The target was the bacterial YdfA protein, or possibly one domain of it: MDEERVFSLSYEQLTRFAERRIRECNLDSQGAIYLCESAKAGAVLIFWHELAINGYASMNAIKRQELIDADFQRLRKLIWPEDDR

The starting binder was an antibody Fv with these variable domains: VH: EVQLQESGPSLVKPSQTLSLTCSVTGDSFEFNVWSWIRKFPGNKLEYMGYIFYNDKTEYHPSLKSRISITRDTSKNQHYLQLSSVTTEDTATYYCANFLLGYWGEGTLVTVSA VL: DIVLTQSPATLSVTPGDSVSLSCRASQSVSSYLHWYQQKSHESPRLLIKYATTLESGIPSRFSGSGSGTDFTLSINSVETEDFGMYFCQQLGGDPVTFGGGTKLEIK

Co-folded model of the target and the binder:
């Protein structure tokens, strides 16, 4: 019987890795380049969110969900600012 | 799986406005960017423009005076309007996402009297 | 506008041959260049993104190389389903533009 291999990262490590990859994208660009770069960063954000909501579906769910929601909004605004794009 | 489908008239008279709808299924991501592309007889492709997540648009300069791209997020649709058409606007029109990894089937629009 | 010149315009080959298709940009587009395939009566299909990255689901016989102004799409051992049109597209400058295409046809 095969078991899934388990590895671990803290939520903070996972979030720092995602933020680093998002900030490495050229999000200060314009036009088609910004379109390409924001797509790359958006893929990182979507993947981070999937891992975050599934990575600790145990204890203290309300508090963790508030944290995930806050980090999601913060990271999203790095990619898609509300006023300038 | 994301699917796109163009709809609208296949025949438009010169000087009229060409109007097309793109319906998108299988995608709820609010920051998607949607594009319109056309293919002329002779296999020439033209990127017409796109609409950003915040409703800002970018258009090909040659079309800027005649083109409008809009969307309705509640219906998951986006729209192309091209005014003052001539026979040179005869083409197959495609909608697609911003990376053009998802394309609609295309719809042939003929402009003739 | 950035002009993309694809060569050759038509390439006639026998299945099993390996081929290279060229796309040259009139100015640098860095790596913001994509390759598409379009078969008769079908929508274009993305093959290669950002000059070298194979799109998910595309056979590994396709590969892309180049940066700046000179780009190549390679097909190792052409199969019968590979015949059709191939287009390059640049996103490194506005407006976004496409090349004129290369027709890959059976000899």

The site combined a helical stretch of the target, from A32 to K40, with its helical residues I46 and R76 and a loop beginning at W80. Residues are numbered sequentially along each chain, not by an antibody convention. All structures and changes in binding came from computation rather than experiment.

At the start, heavy-chain F29, F31 and Y53 gathered around target W80, while heavy-chain V33, Y50 and F98 lay against target L35. Light-chain Y32, Y50 and L91 surrounded target C36. Each mutant was built on the best design so far, the incumbent, and compared with it.

The first mutant, K to F at heavy-chain position 56, came out far behind in the prediction. This CDR-H2 lysine had no steady partner on the target, and the mutant could not be placed with confidence, so the contacts did not explain the loss. A residue without a lasting contact is not necessarily free to change.

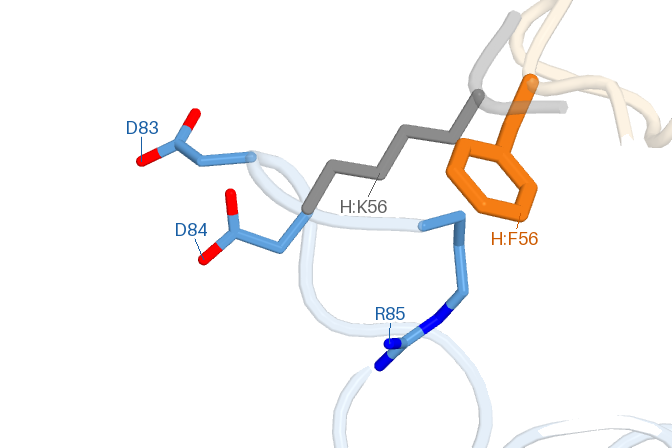
Heavy-chain K to F at position 56 near target D83, D84 and R85, with the old side chain in gray, the new one in orange and target residues in blue. Each close-up shows one of several predicted models, with close polar atoms joined by dashes; the text goes by what most predictions agree on, which may be fewer bonds.

Changing F to Y at heavy-chain position 29 together with Y to A at heavy-chain position 53 was predicted to be very harmful. F29, in CDR-H1, had rested against target I46 and W80. Y53, in CDR-H2, had also met W80 and hydrogen-bonded to the backbone of target P81. No reliable complex emerged. Alanine lacks both the ring and the hydroxyl of tyrosine, and a new hydroxyl at 29 might suit its nonpolar neighbors poorly, but either mutation could have been responsible.

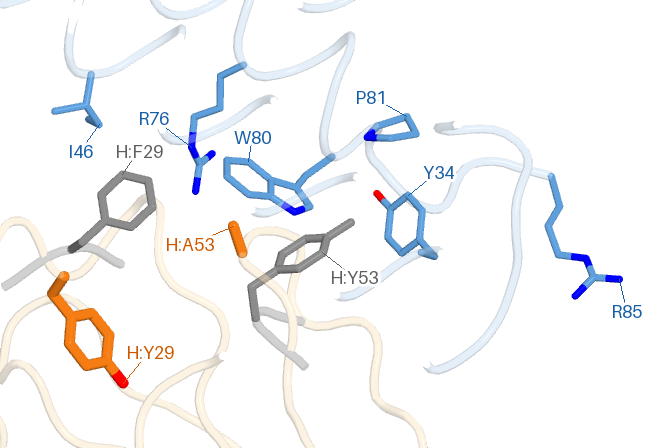
Heavy-chain Y to A at position 53 and F to Y at position 29, with target residues including I46, W80 and P81.

Next came F to I at heavy-chain position 31 with F to Y at heavy-chain position 98, and the predicted effect was negative. F31 had lain against target R76 and W80, and F98, in CDR-H3, against target L35. The mutant's placement was uncertain. Isoleucine may have been a poor substitute for a flat ring beside arginine and tryptophan, or the added hydroxyl may have been unwelcome near leucine.

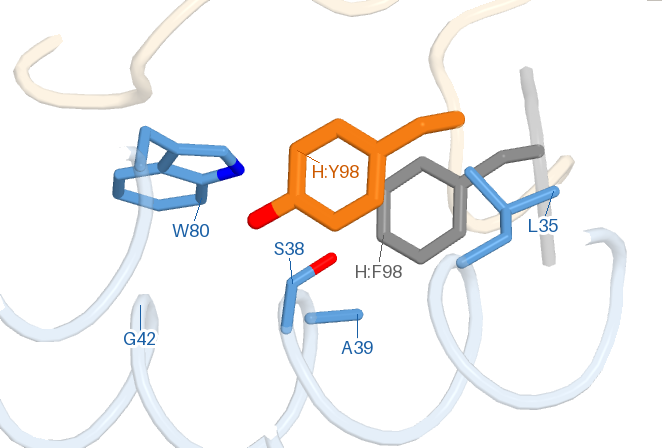
Heavy-chain F to Y at position 98, with target residues including L35, S38 and A39.

F to H at heavy-chain position 52 came out ahead in the prediction. The phenylalanine, in CDR-H2, had leaned on target Y34, whereas the histidine met target L35, joining the group already around that leucine. A smaller, more polar ring perhaps fitted this spot more comfortably, although it made no new hydrogen bond. This mutant became the incumbent.

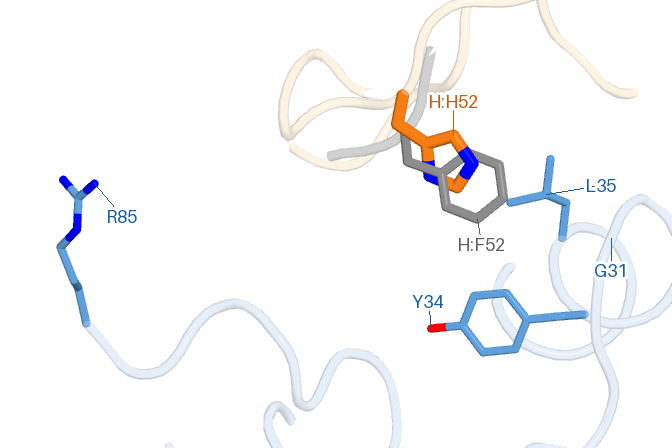
Heavy-chain F to H at position 52, with target G31, Y34, L35 and R85.

F to L at heavy-chain position 98 was expected to hurt badly. In the incumbent, F98 touched target A32 and L35, and with leucine there was no trustworthy model of the complex. Since leucine is also hydrophobic, the position seemed to need the size or flat shape of phenylalanine. The earlier tyrosine mutant was consistent with a close fit here, though it had carried another mutation.

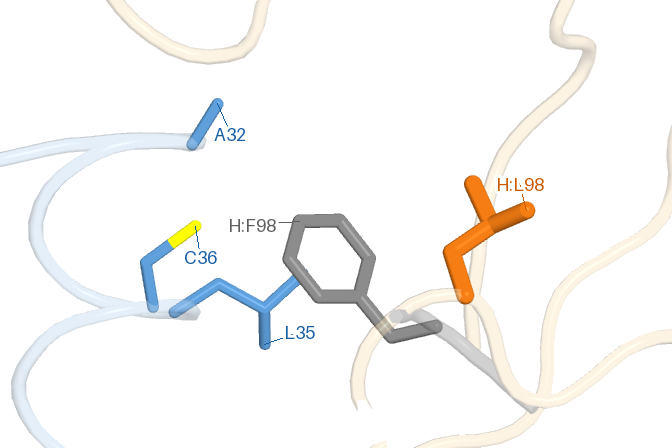
Heavy-chain F to L at position 98, with target A32, L35 and C36.

The combination of N to R at heavy-chain position 54 and L to N at heavy-chain position 100 was predicted to be beneficial. N54, in CDR-H2, had made no lasting contact, but arginine reached target E82, lay along it, and hydrogen-bonded to the backbones of target P81 and E82. Heavy-chain Y53 also regained the bond to P81 that it had made in the starting design. Position 100, in CDR-H3, had no steady partner before or after. A long, positive hydrogen-bond donor suits an acidic loop, making arginine the likelier contributor, but it was not tested alone. Both mutations entered the incumbent.

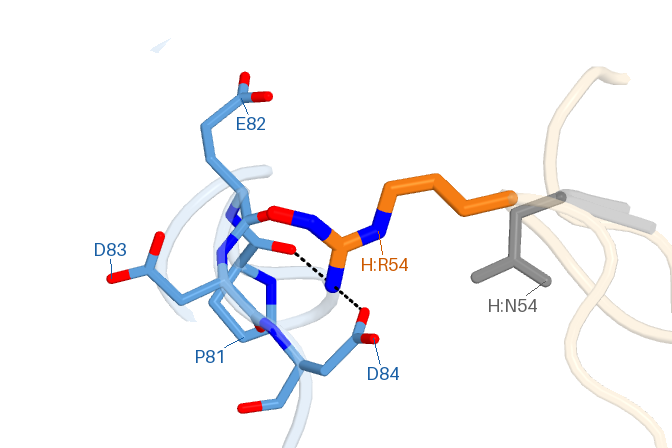
Heavy-chain N to R at position 54, with target P81, E82, D83 and D84.

With K to L at heavy-chain position 56, the design came out behind in the prediction. The lysine by now touched target D84. Leucine met target R85 instead, and heavy-chain Y53 lost its hydrogen bond to P81. Like phenylalanine before it, leucine removed a positive charge near the acidic loop, which may explain why neither was favored.

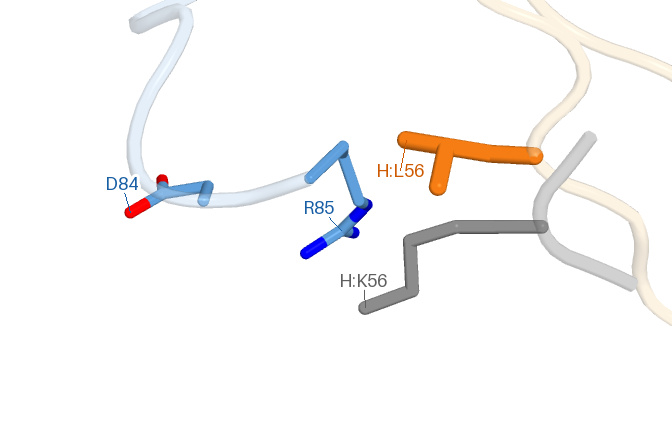
Heavy-chain K to L at position 56, with target D84 and R85.

G to M at light-chain position 92 had a strongly negative predicted effect. This CDR-L3 glycine only grazed target I33, and the methionine mutant found no dependable binding arrangement. There may have been no room for a side chain, or the loop may have needed a backbone conformation that glycine adopts most easily.

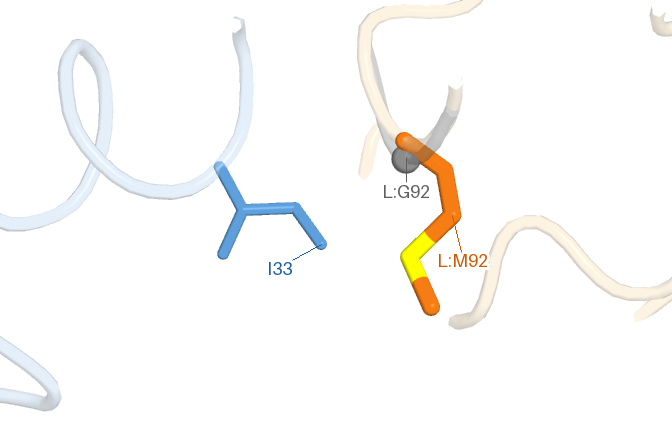
Light-chain G to M at position 92, with target I33.

E to D at heavy-chain position 58 was predicted to be helpful. The mutation kept the negative charge and shortened this CDR-H2 side chain by one carbon. Neither residue held a steady contact with the target, so the interface offered no explanation. D58 was carried forward in the new incumbent.

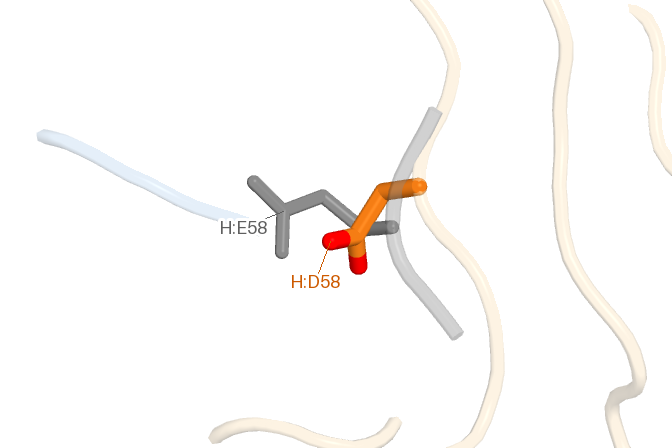
Heavy-chain E to D at position 58, with no target residue close enough to be drawn.

A mutant pairing Y to P at heavy-chain position 53 with G to W at light-chain position 92 fell far behind in the prediction. Its position on the target was unresolved. Proline removed the side chain that had met target W80 and bonded to P81, and it also restricts the backbone. Tryptophan put great bulk where glycine had just brushed target I33. Both echoed earlier losses, and their shares could not be separated.

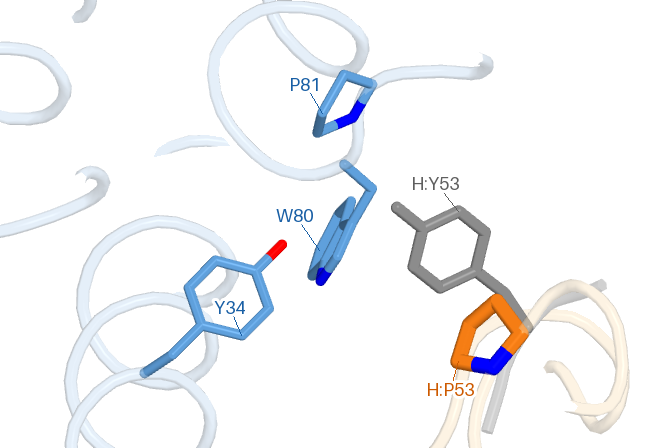
Heavy-chain Y to P at position 53, with the mutant laid onto the earlier design's pose beside target Y34, W80 and P81.

Y to W at light-chain position 50 plus L to F at light-chain position 91 was predicted to be highly deleterious. Y50, in CDR-L2, had rested on target C36 and K40 and hydrogen-bonded to the C36 backbone, while L91, in CDR-L3, had also touched C36. The mutant yielded no credible complex. Enlarging two residues around the same small cysteine may have overcrowded it.

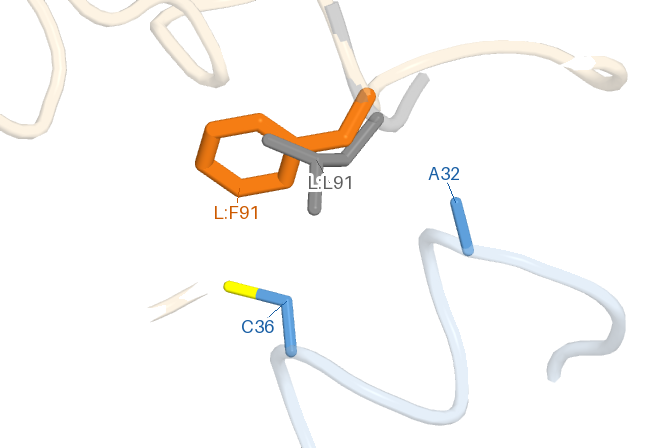
Light-chain L to F at position 91, with target A32 and C36.

Two neighboring mutations, Y to G at heavy-chain position 53 and R to E at heavy-chain position 54, were expected to hurt severely. Glycine gave up the tyrosine's hold on target W80 and P81 and hardly reached target D83. R54 had bonded to the backbone of target E82 and by this stage formed a salt bridge with target D84. Glutamate instead lay against target D83 and R85, bringing its negative charge close to that of D83. Heavy-chain F29 also lost W80, although heavy-chain F31 gained target I46. Lost aromatic packing and charge repulsion were both plausible causes.

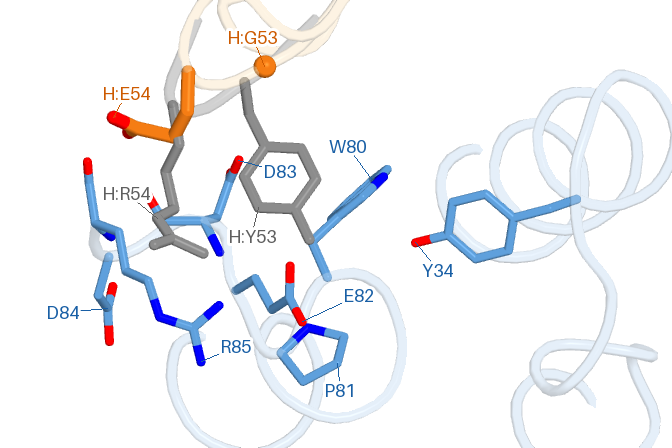
Heavy-chain R to E at position 54 and Y to G at position 53, with target residues including W80, P81, E82, D83 and D84.

For K to S at heavy-chain position 56 with G to Y at light-chain position 92, the predicted effect was again strongly negative. K56 formed a salt bridge with target D84 in the incumbent, which short, neutral serine could not reproduce. Tyrosine placed another large side chain at the glycine beside target I33. The complex could not be modelled reliably, and either mutation might have sufficed, since both positions had resisted single substitutions.

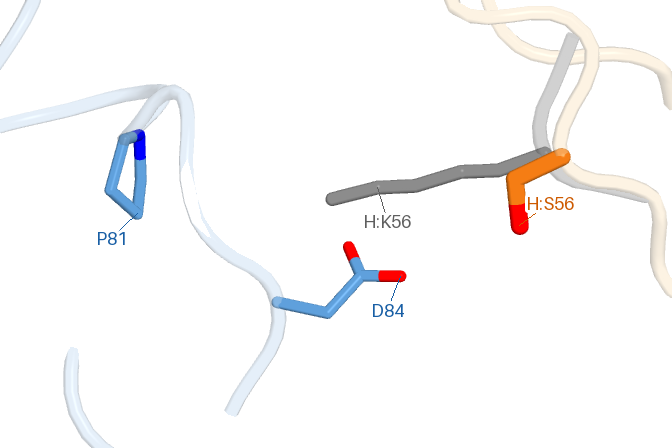
Heavy-chain K to S at position 56, with the mutant laid onto the earlier design's pose beside target P81 and D84.

F to Y at heavy-chain position 31, made with L to V at heavy-chain position 99, came out ahead in the prediction. Tyrosine kept the ring against target R76 and W80 and added a hydrogen bond to R76. Valine, in CDR-H3, retained the leucine's contacts with target L35 and C36 but no longer reached A39. Light-chain Y50 lost its bond to the C36 backbone. Keeping the ring, unlike the earlier isoleucine, while adding a polar partner for arginine was a plausible source of the gain, though valine may have contributed. Both mutations joined the incumbent.

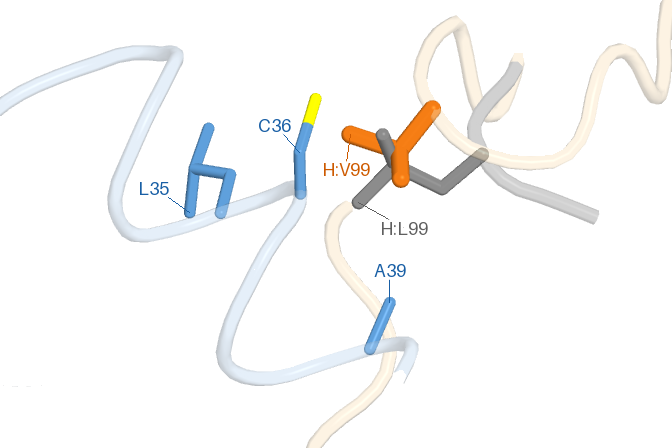
Heavy-chain L to V at position 99, with target L35, C36 and A39.

Y to L at heavy-chain position 50 combined with Y to E at light-chain position 32 was predicted to be very harmful. The leucine, in CDR-H2, kept the tyrosine's contact with target L35 and added A32. Light-chain Y32, in CDR-L1, had covered target I33 and C36 and hydrogen-bonded to target E37, whereas glutamate set a like charge beside E37. The binder shifted. In the heavy chain, Y31 gained target I46, V33 gained target C36 and H52 bonded to target S38, but F29 lost both I46 and W80, and Y31 lost its bond to R76. Repulsion may have driven the shift, though neither mutation was tested separately.

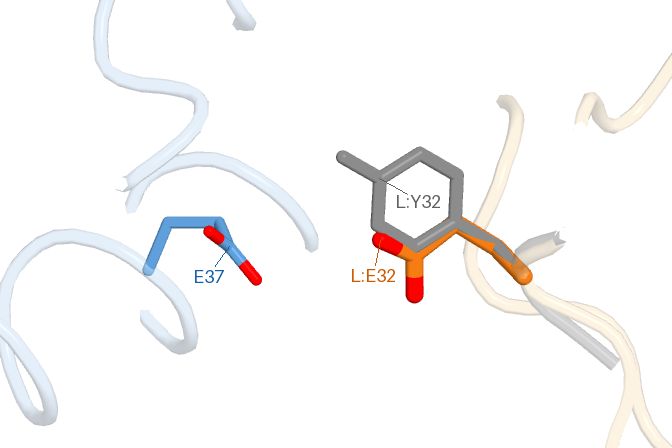
Light-chain Y to E at position 32 beside target E37, with the old binder laid onto the new pose.

The best design overall therefore carried heavy-chain Y31, H52, R54, D58, V99 and N100, with an unchanged light chain. It came out far ahead of the start in the prediction, and its interface was modelled with confidence.

Its sequences were: VH: EVQLQESGPSLVKPSQTLSLTCSVTGDSFEYNVWSWIRKFPGNKLEYMGYIHYRDKTDYHPSLKSRISITRDTSKNQHYLQLSSVTTEDTATYYCANFVNGYWGEGTLVTVSA VL: DIVLTQSPATLSVTPGDSVSLSCRASQSVSSYLHWYQQKSHESPRLLIKYATTLESGIPSRFSGSGSGTDFTLSINSVETEDFGMYFCQQLGGDPVTFGGGTKLEIK

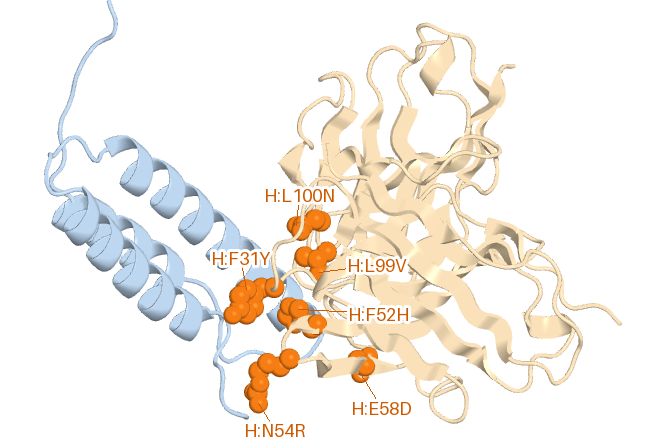
The whole final complex, with the target in pale blue, the binder in pale orange and the side chains that differ from the start as orange spheres.

For this target, the predictions favored aromatic rings around W80, supplied by heavy-chain F29, Y31 and Y53, with the two tyrosines also bonding to target R76 and the P81 backbone. Around target L35 and C36 they favored a close, largely nonpolar fit from heavy-chain V33, Y50, H52, F98 and V99 and light-chain Y32, Y50 and L91. Light-chain Y32 and D94 added hydrogen bonds to target E37 and the A32 backbone. Facing the target's acidic loop from E82 to D84, long positive side chains were preferred at heavy-chain positions 54 and 56, and aspartate was preferred to glutamate at heavy-chain position 58 for no visible reason.

The clearest things to avoid, by these predictions, were hydrophobic replacements for heavy-chain K56, leucine in place of heavy-chain F98, and bulk at light-chain G92. Evidence from paired mutations also argued against removing the ring at heavy-chain position 53, crowding target C36, and pointing acidic side chains at target E37 or D83.